Engineer: The target is a Chloroflexota bacterium lipoprotein with a Yx(FWY)xxD motif.

Target sequence: MHRRAPSRTSFSVTAVIAAVWLAGCTGAASPSPSPSPAAPSTAPSPSPSPSASPEASASPSASAAGETGNYEVKVGTSATVAKFLAGEDGKTLYVFKQDTANTSNCNGSCTQTWPPFTLDSGEKVTAGKGVTGKLTTFARADGTKQVAYNGAPLYYYAPDQKAGDVMGEGKGGVWFAATP

Starting minibinder: RRPYRYYRRLYRRLERYYRELRRESERVDDEDVRRFRERVDRLYRRLERMVRRLGFGSEEARRELIREGFRLVDAMERLLRSIRRERRRQRRR

The predicted pose of the binder on its target:
């Protein structure tokens, strides 16, 4: 009878330490509520645009097919980024210019502003219409599986509030909507 | 079929990071670390109660999850910095 001692769970500490490096002064969006020096993209003003949102075409019920363990990455569109990858709930996916193939340099608190697109145990990702690159996964330092597109790790931008938002485009000069 | 998968996973990720950081903070015997941990605990419990009570169904609840999530992250960054400061002091022995 073999005895295994797989009780070492070292996946958490080192990943957390590395991520704080990015939350410092270098280009991660400041979590401070004070207005940073204007990035090229302005935060949308809190103006109460009572714009009729006639988006009958934005039906969330279509996403039910992706909740059973296979999640389809789709092509989204917006006025400012013509085509981009869209993930869960139609949310825009981004790449981090400082990442390398299958390696994330956004860890710890960085992931709160830029949540990684990850899979739960037993989940798979599939390419929807127009998604011609390769979707793969890699293990983050904390053991979670992050999706990559052509080797580039994928993230959301937490301030994006709905499908089609691309508020993370150009942030810090290092964050960009992933394109198909 | 579970709607709002993005927001459910956002909350789960916050919870995981909180638990890992809290455990790490408990390994450091320092008064500043303890005070930052207590604030992080209060903010996390507030976020947890809000999610349990409101879920993700309304746009206002989802917006509040993001806002309270940022407050929690800011507090966790301060806690992490305090841990690193104390560990550097301990390594100089």
């Amino acid at each position: 009878m073999h005895r295994r001692a797989p009780s070492r769970t070292s996946f958490s500490v080192t990943a957390v330490i590395a991520a704080v490096w990015l939350a410092g002064c270098t280009g991660a969006a400041s979590p401070s509520p004070s207005p940073s020096p204007a990035a090229p993209s302005t935060a949308p003003s809190p103006s109460p645009s009572p714009s009729a949102s006639p988006e009958a075409s934005a039906s969330p019920s279509a996403s039910a097919a992706g909740e059973t363990g296979n999640y389809e990455v789709k092509v989204g569109t917006s006025a400012t980024v013509a085509k981009f990858l869209a993930g869960e709930d139609g949310k825009t996916l981004y790449v981090f210019k400082q990442d390398t193939a299958n390696t994330s340099n956004c860890n710890g608190s960085c992931t709160q502003t830029w949540p990684p697109f990850t899979l739960d145990s037993g989940e798979k990702v599939t390419a929807g219409k127009g998604v011609t690159g390769k979707l793969t996964t890699f293990a983050r330092a904390d053991g979670t599986k992050q999706v990559a597109y052509n080797g580039a790790p994928l993230y959301y931008y937490a301030p994006d509030q709905k499908a089609g938002d691309v508020m993370g485009e150009g942030k810090g000069g290092v964050w960009f909507a992933a394109t198909p | 079929r579970r709607p709002y998968r993005y927001y459910r996973r956002l909350y789960r990720r916050l919870e995981r990071y909180y638990r890992e950081l809290r455990r790490e903070s408990e390994r450091v015997d320092d008064e500043d670390v303890r005070r930052f941990r207590e604030r992080v605990d209060r903010l996390y419990r507030r976020l947890e109660r809000m999610v349990r009570r409101l879920g993700f169904g309304s746009e206002e609840a989802r917006r509040e999850l993001i806002r309270e999530g940022f407050r929690l992250v800011d507090a966790m960054e301060r806690l992490l910095r305090s841990i690193r400061r104390e560990r550097r002091r301990q390594r100089r022995r």

Analyst: All structures and binding effects here come from computation rather than measurement.

Engineer: The first trial changes the binder's tyrosine 6 to glutamate, glutamate 24 to valine and arginine 87 to tyrosine. What happens?

Analyst: The first two sit in helix 1 and the third in helix 3, with no reliable contacts because the starting design has no dependable pose. By the model, the variant is less likely to bind. It also lacks a clear pose, and the start remains the parent sequence.

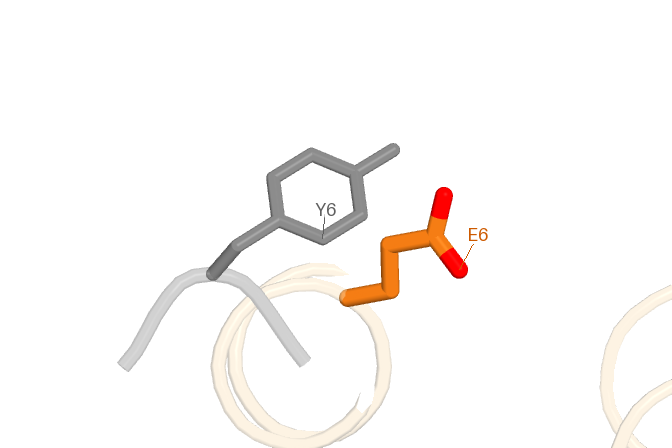
Tyrosine 6 to glutamate, with the old side chain gray, the new one orange, and no target residue (blue in the close-ups) near enough to draw. Each close-up shows one of several predicted models, with close polar atoms joined by dashes; some don't hold up in repeat predictions, and the text doesn't count them.

Engineer: What about arginine 16 to valine with arginine 27 to phenylalanine?

Analyst: Neither helix 1 arginine has a known partner. The predicted chance of binding falls. Trading two charges for hydrophobic groups yields no settled pose, so contacts cannot explain why.

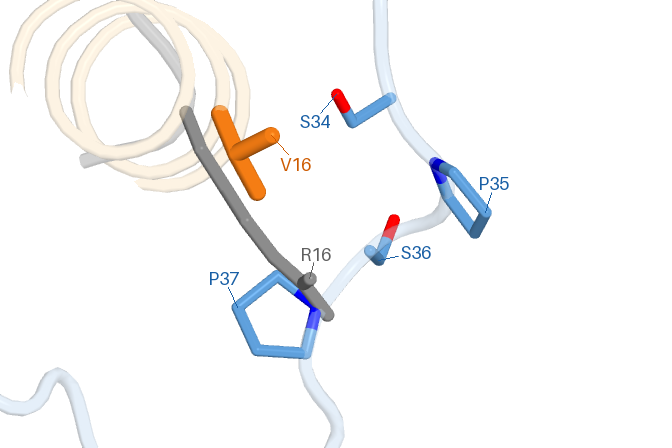
Arginine 16 to valine, beside target Ser34, Pro35, Ser36 and Pro37.

Engineer: And arginine 1 to serine?

Analyst: This loop residue has no defined contact. The model finds binding about as likely as before, so the parent sequence stays. Ser1 only grazes target Asn70, probably too little to matter.

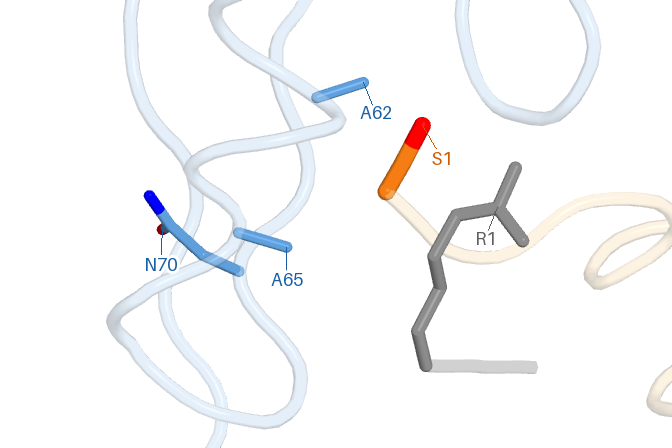
Arginine 1 to serine, with target Ala62, Ala65 and Asn70.

Engineer: How does leucine 72 to alanine fare?

Analyst: Leu72, in helix 3, has no established target partner. With alanine, the model rates binding less likely. The pose stays uncertain; a smaller side chain might weaken the binder's own packing.

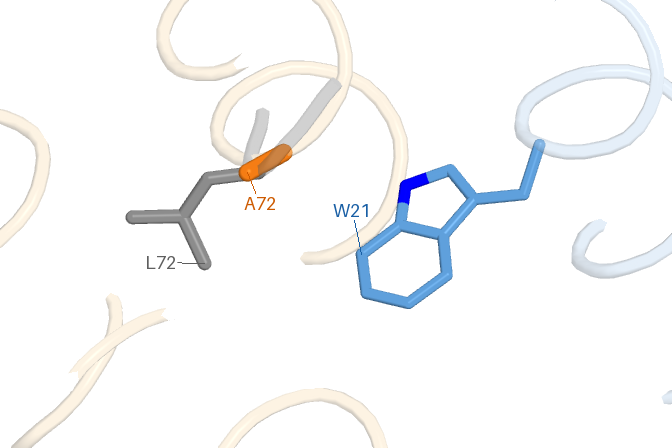
Leucine 72 to alanine, near target Trp21.

Engineer: Suppose we change arginine 2 to lysine, arginine 13 to phenylalanine and isoleucine 66 to tyrosine.

Analyst: They lie in the opening loop, helix 1 and helix 3, all without reliable contacts. Binding becomes less likely in the prediction. No convincing pose appears, and no single change can be blamed.

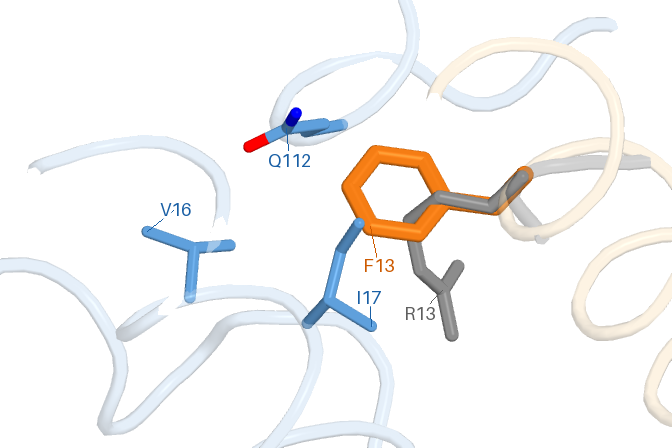
Arginine 13 to phenylalanine, with target Val16, Ile17 and Gln112.

Engineer: What does arginine 63 to glutamate do?

Analyst: It reverses a helix 3 charge with no known partner. This design is less likely to bind, by the model, and its placement is too uncertain to suggest a reason.

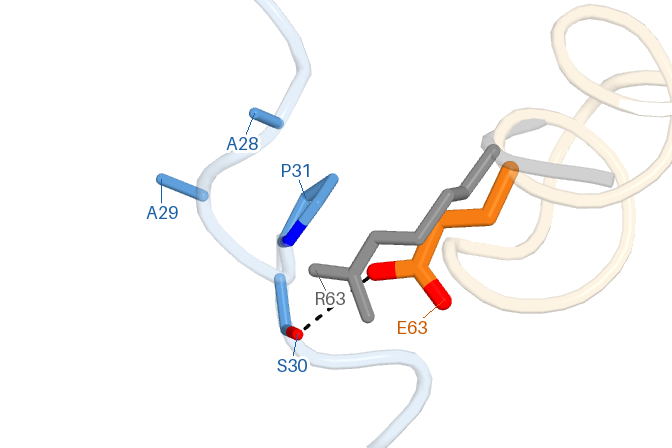
Arginine 63 to glutamate, beside target residues Ala28 through Pro31.

Engineer: And arginine 5 to methionine with tyrosine 17 to threonine?

Analyst: Both are in helix 1, again without defined contacts. The pair lowers the computed likelihood of binding. With no trustworthy pose, the loss goes unexplained, and the starting design is still the parent sequence.

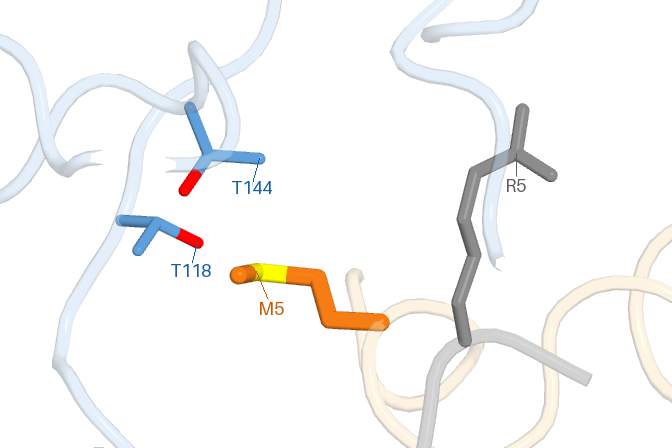
Arginine 5 to methionine, with target Thr118 and Thr144.

Engineer: How about arginine 12 to glutamate with phenylalanine 70 to methionine?

Analyst: Neither Arg12 in helix 1 nor Phe70 in helix 3 has a dependable contact. The model makes this variant far more likely to bind, and it becomes the parent sequence. A pose emerges with Met70 against target Ala158 and Pro159, while Glu12 holds no steady contact. Flexible, nonpolar methionine plausibly suits that small hydrophobic patch, though this trial cannot separate the two changes.

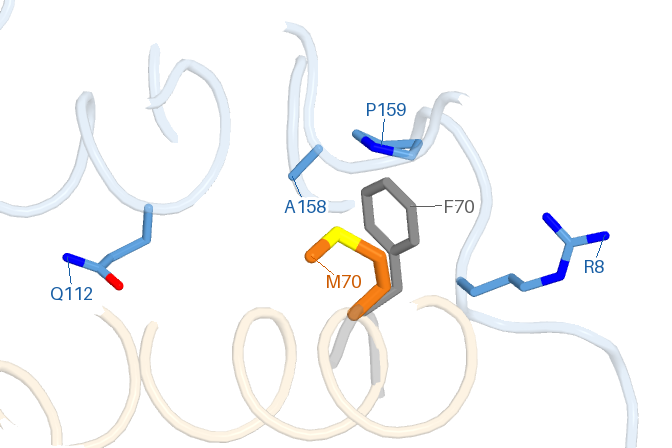
Phenylalanine 70 to methionine, with target Arg8, Gln112, Ala158 and Pro159.

Engineer: From there, what about tyrosine 44 to methionine?

Analyst: Tyr44, in helix 2, makes no lasting target contact. Binding is predicted to be much less likely, and the pose becomes unreliable. Interface contacts don't explain this; perhaps the ring supports the binder's fold.

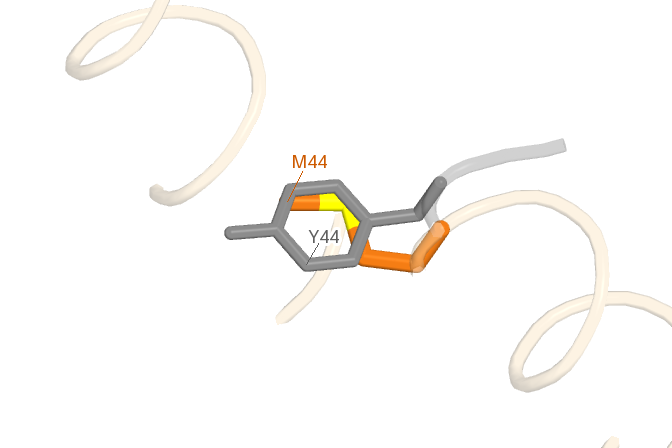
Tyrosine 44 to methionine, with no target residue close enough to draw.

Engineer: Take arginine 13 to glutamine and arginine 67 to lysine.

Analyst: Arg13 lies against target Thr111, Gln112 and Pro115, while Arg67 in helix 3 has no steady partner. The modelled chance of binding drops sharply. No firm pose survives. Glutamine may be too short to cover arginine's surface, but the lysine could contribute too.

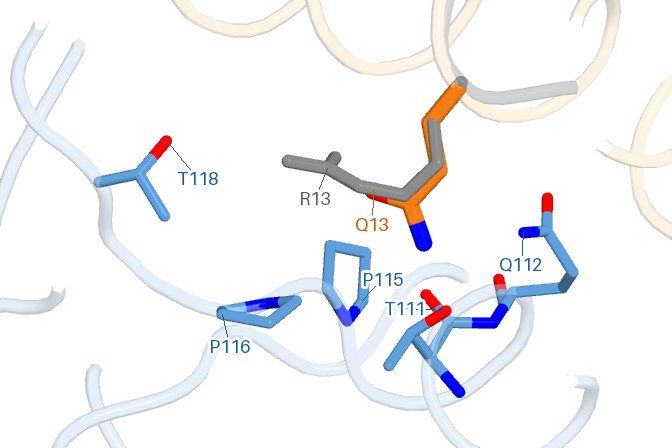
Arginine 13 to glutamine, with target Thr111, Gln112, Pro115, Pro116 and Thr118.

Engineer: What follows from arginine 1 to methionine, arginine 2 to histidine and methionine 70 to isoleucine?

Analyst: Arg1 rests on target Tyr71, Arg2 brushes target Glu67, and Met70 covers target Ala158 and Pro159. The result is far less likely to bind, by the model. The pose is lost, possibly because branched isoleucine fits the patch poorly, although two positive charges also disappear.

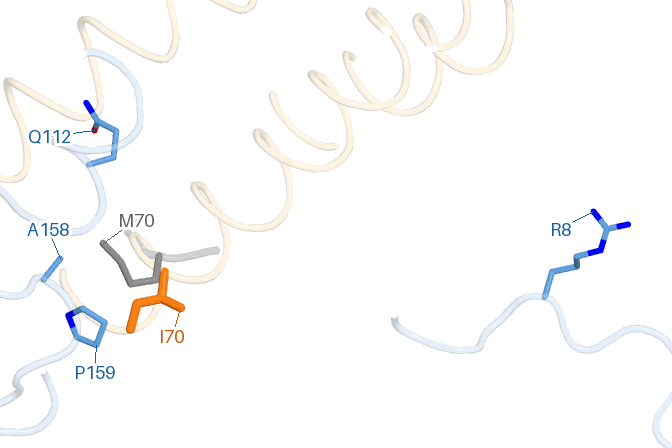
Methionine 70 to isoleucine, with target Arg8, Gln112, Ala158 and Pro159.

Engineer: And methionine 70 to phenylalanine alone?

Analyst: That restores the original residue at the target's Ala158–Pro159 patch while keeping binder Glu12. Predicted binding becomes much less likely. Phe70 meets target Trp21 and Pro159, and the binder shifts: its Tyr6, Tyr17 and Ile66 lose their packing on target Glu88, Ser109 and Pro159, respectively. This isolates methionine's importance and suggests the rigid ring fits badly here.

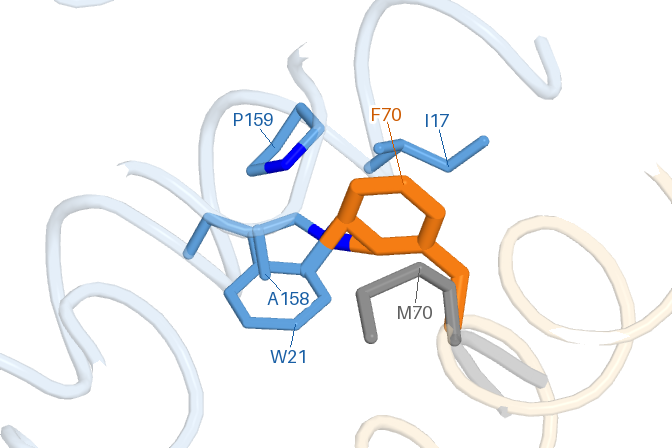
Methionine 70 to phenylalanine, with target Ile17, Trp21, Ala158 and Pro159.

Engineer: What about methionine 70 to proline with arginine 91 to glutamine?

Analyst: Met70 holds that same patch, and the binder's Arg91, late in helix 3, touches nothing consistently. The model considers binding far less likely. No clear pose remains. Proline lacks methionine's reach and can disrupt a helix, making it the likelier cause.

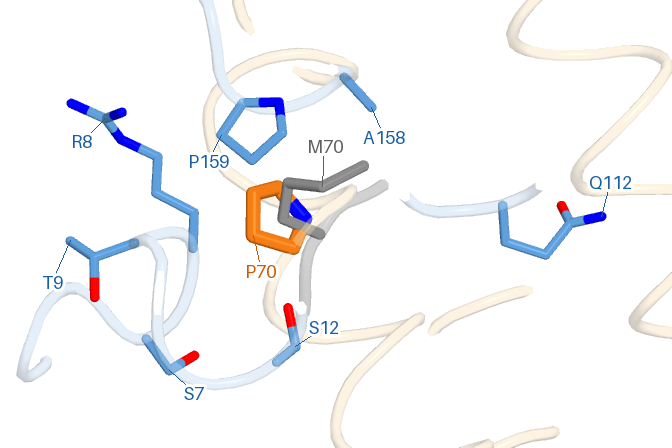
Methionine 70 to proline, with target residues including Gln112, Ala158 and Pro159.

Engineer: Consider tyrosine 4 to threonine, arginine 13 to tryptophan and arginine 67 to glutamate.

Analyst: The backbone of Tyr4, in the opening loop, hydrogen-bonds to target Asp89. Arg13 contacts target Thr111, Gln112 and Pro115, and Arg67 has no stable partner. Together the changes leave binding much less likely in the model, with no dependable pose. Tryptophan may be a poor shape match for slender arginine, but its effect isn't isolated.

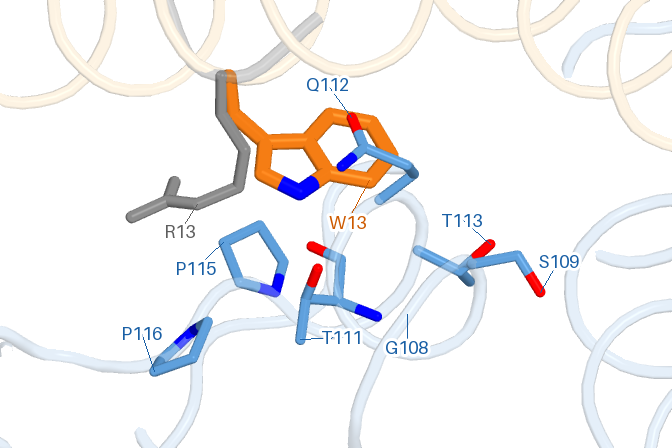
Arginine 13 to tryptophan, with target residues including Thr111, Gln112 and Pro115.

Engineer: How do leucine 14 to asparagine and glutamate 77 to arginine fare?

Analyst: Leu14 in helix 1 skims target Gln112, and Glu77 in helix 3 skims target Val20 and Ser109. The predicted likelihood of binding falls steeply, so the Glu12, Met70 design remains the parent sequence. Asn14 still skims Gln112, and Arg77 hydrogen-bonds to target Thr113. However, the pose moves, pulling binder Tyr7, Arg13 and Tyr17 off target Asp89, Pro115 and Ser109, respectively. One new bond apparently cannot repay that lost packing.

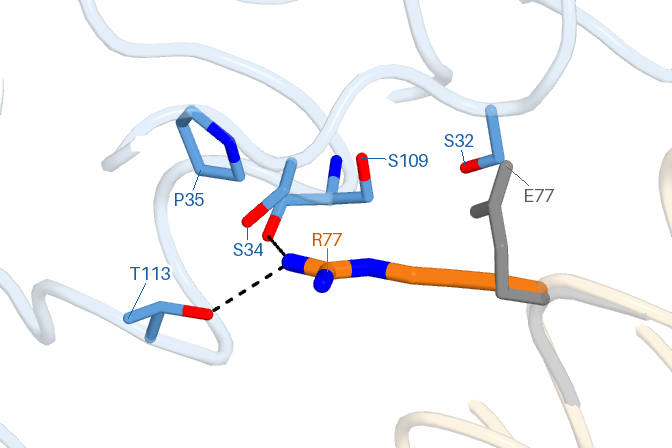
Glutamate 77 to arginine, with target residues including Ser109 and Thr113.

Engineer: What does glycine 69 to tyrosine do?

Analyst: Gly69, in helix 3, has no persistent target contact. By the model, the variant is more likely to bind, and it becomes the parent sequence. Tyr69 packs against target Gln112 and Ala158 and hydrogen-bonds to Gln112, including its backbone. A ring with a polar tip seems to fill space glycine leaves empty.

The pose also adjusts. Binder Tyr7 gains a hydrogen bond to target Lys91, and binder Leu10 and Tyr17 settle on target Pro115 and Gly108, while binder Arg5 and Tyr6 lose contacts with target Asp89.

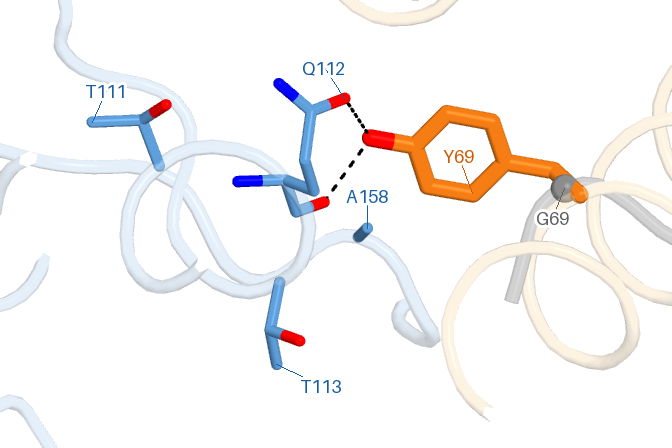
Glycine 69 to tyrosine, with target Thr111, Gln112, Thr113 and Ala158.

Engineer: And tyrosine 6 to glutamate, tyrosine 7 to phenylalanine and arginine 84 to tryptophan?

Analyst: Tyr6 rests on target Glu88 and Tyr156, Tyr7 bonds to target Lys91, and Arg84 in helix 3 has no regular partner. This combination is predicted to be far less likely to bind, and it is dropped. The pose becomes uncertain. Glu6 could repel target Glu88, and Phe7 lacks tyrosine's hydrogen-bonding hydroxyl, though neither effect is isolated.

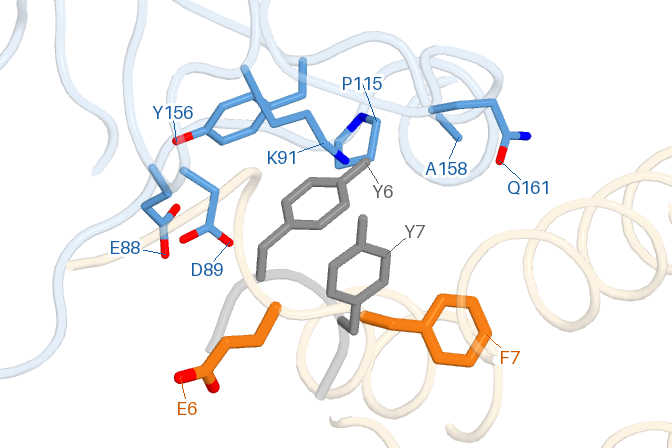
Tyrosine 6 to glutamate and tyrosine 7 to phenylalanine, with target residues including Glu88, Asp89, Lys91 and Tyr156.

Engineer: What about arginine 9 to lysine, leucine 14 to methionine and glutamate 15 to glutamine?

Analyst: All are in helix 1. Arg9 hydrogen-bonds to target Thr118 and forms a salt bridge with target Asp120. Leu14's backbone bonds to target Gln112, and Glu15 has no steady contact. Binding becomes more likely, by the model, and all three changes are kept.

Lys9 pairs with both target Glu88 and Asp120 and bonds to the Thr118 backbone. Met14 only grazes target Gln112, and Gln15 stays free. As the pose shifts, binder Tyr6 regains its backbone bond to target Asp89, and Met70 gains packing on target Ala158. Binder Arg13 leaves target Thr111 and bonds to the target's Pro116 backbone. Lysine bridging two acids is a plausible explanation, but the credit belongs to the set.

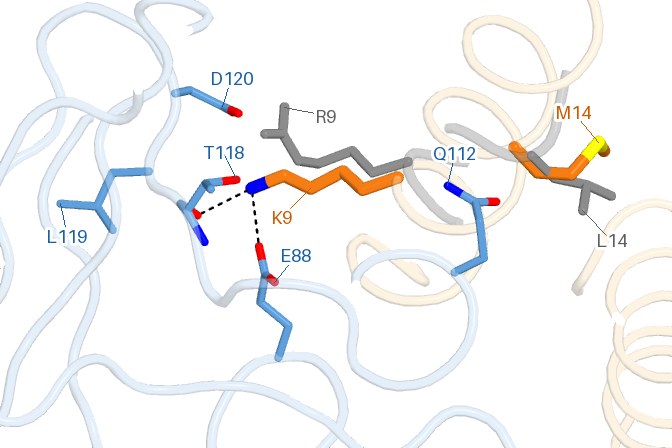
Arginine 9 to lysine and leucine 14 to methionine, with target Glu88, Gln112, Thr118, Leu119 and Asp120.

Engineer: Which design is best overall?

Analyst: That one, carrying Lys9, Glu12, Met14, Gln15, Tyr69 and Met70. The model places it confidently and finds it far more likely to bind than the start.

Final sequence: RRPYRYYRKLYERMQRYYRELRRESERVDDEDVRRFRERVDRLYRRLERMVRRLGFGSEEARRELIREYMRLVDAMERLLRSIRRERRRQRRR

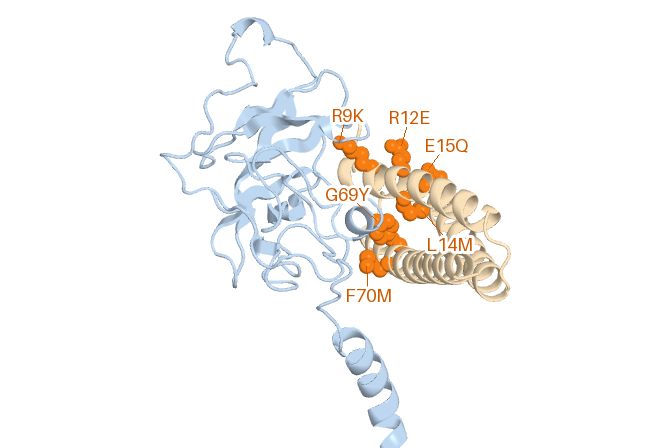
The whole final complex, with the target pale blue, the binder pale orange and side chains that differ from the start as orange spheres.

Engineer: So what does this target want from a binder?

Analyst: The predictions favor two helices working together across its loops. On helix 1, positive side chains at 5 and 9 meet target Glu88 and Asp120, with Arg5 also reaching target Glu123. Binder Tyr6 and Tyr7 supply rings and polar groups around target Asp89 and Lys91, beside a backbone bond from Tyr4. Nonpolar Leu10 and long Arg13 cover target Pro115 and Pro116, and Tyr17 covers target Gly108, Ser109 and Gln112.

On helix 3, the best-supported choices are flexible methionine at 70, against target Ala158 and Pro159, and tyrosine at 69, bonding to target Gln112. Binder Ile66 and Val73 add hydrophobic packing on either side.

The predictions argue against phenylalanine at 70 and methionine in place of Tyr44. With less certainty, since the changes come in groups, they also disfavor isoleucine or proline at 70, replacing Arg13 or the tyrosines at 6 and 7, and gaining a single hydrogen bond at the expense of broader packing.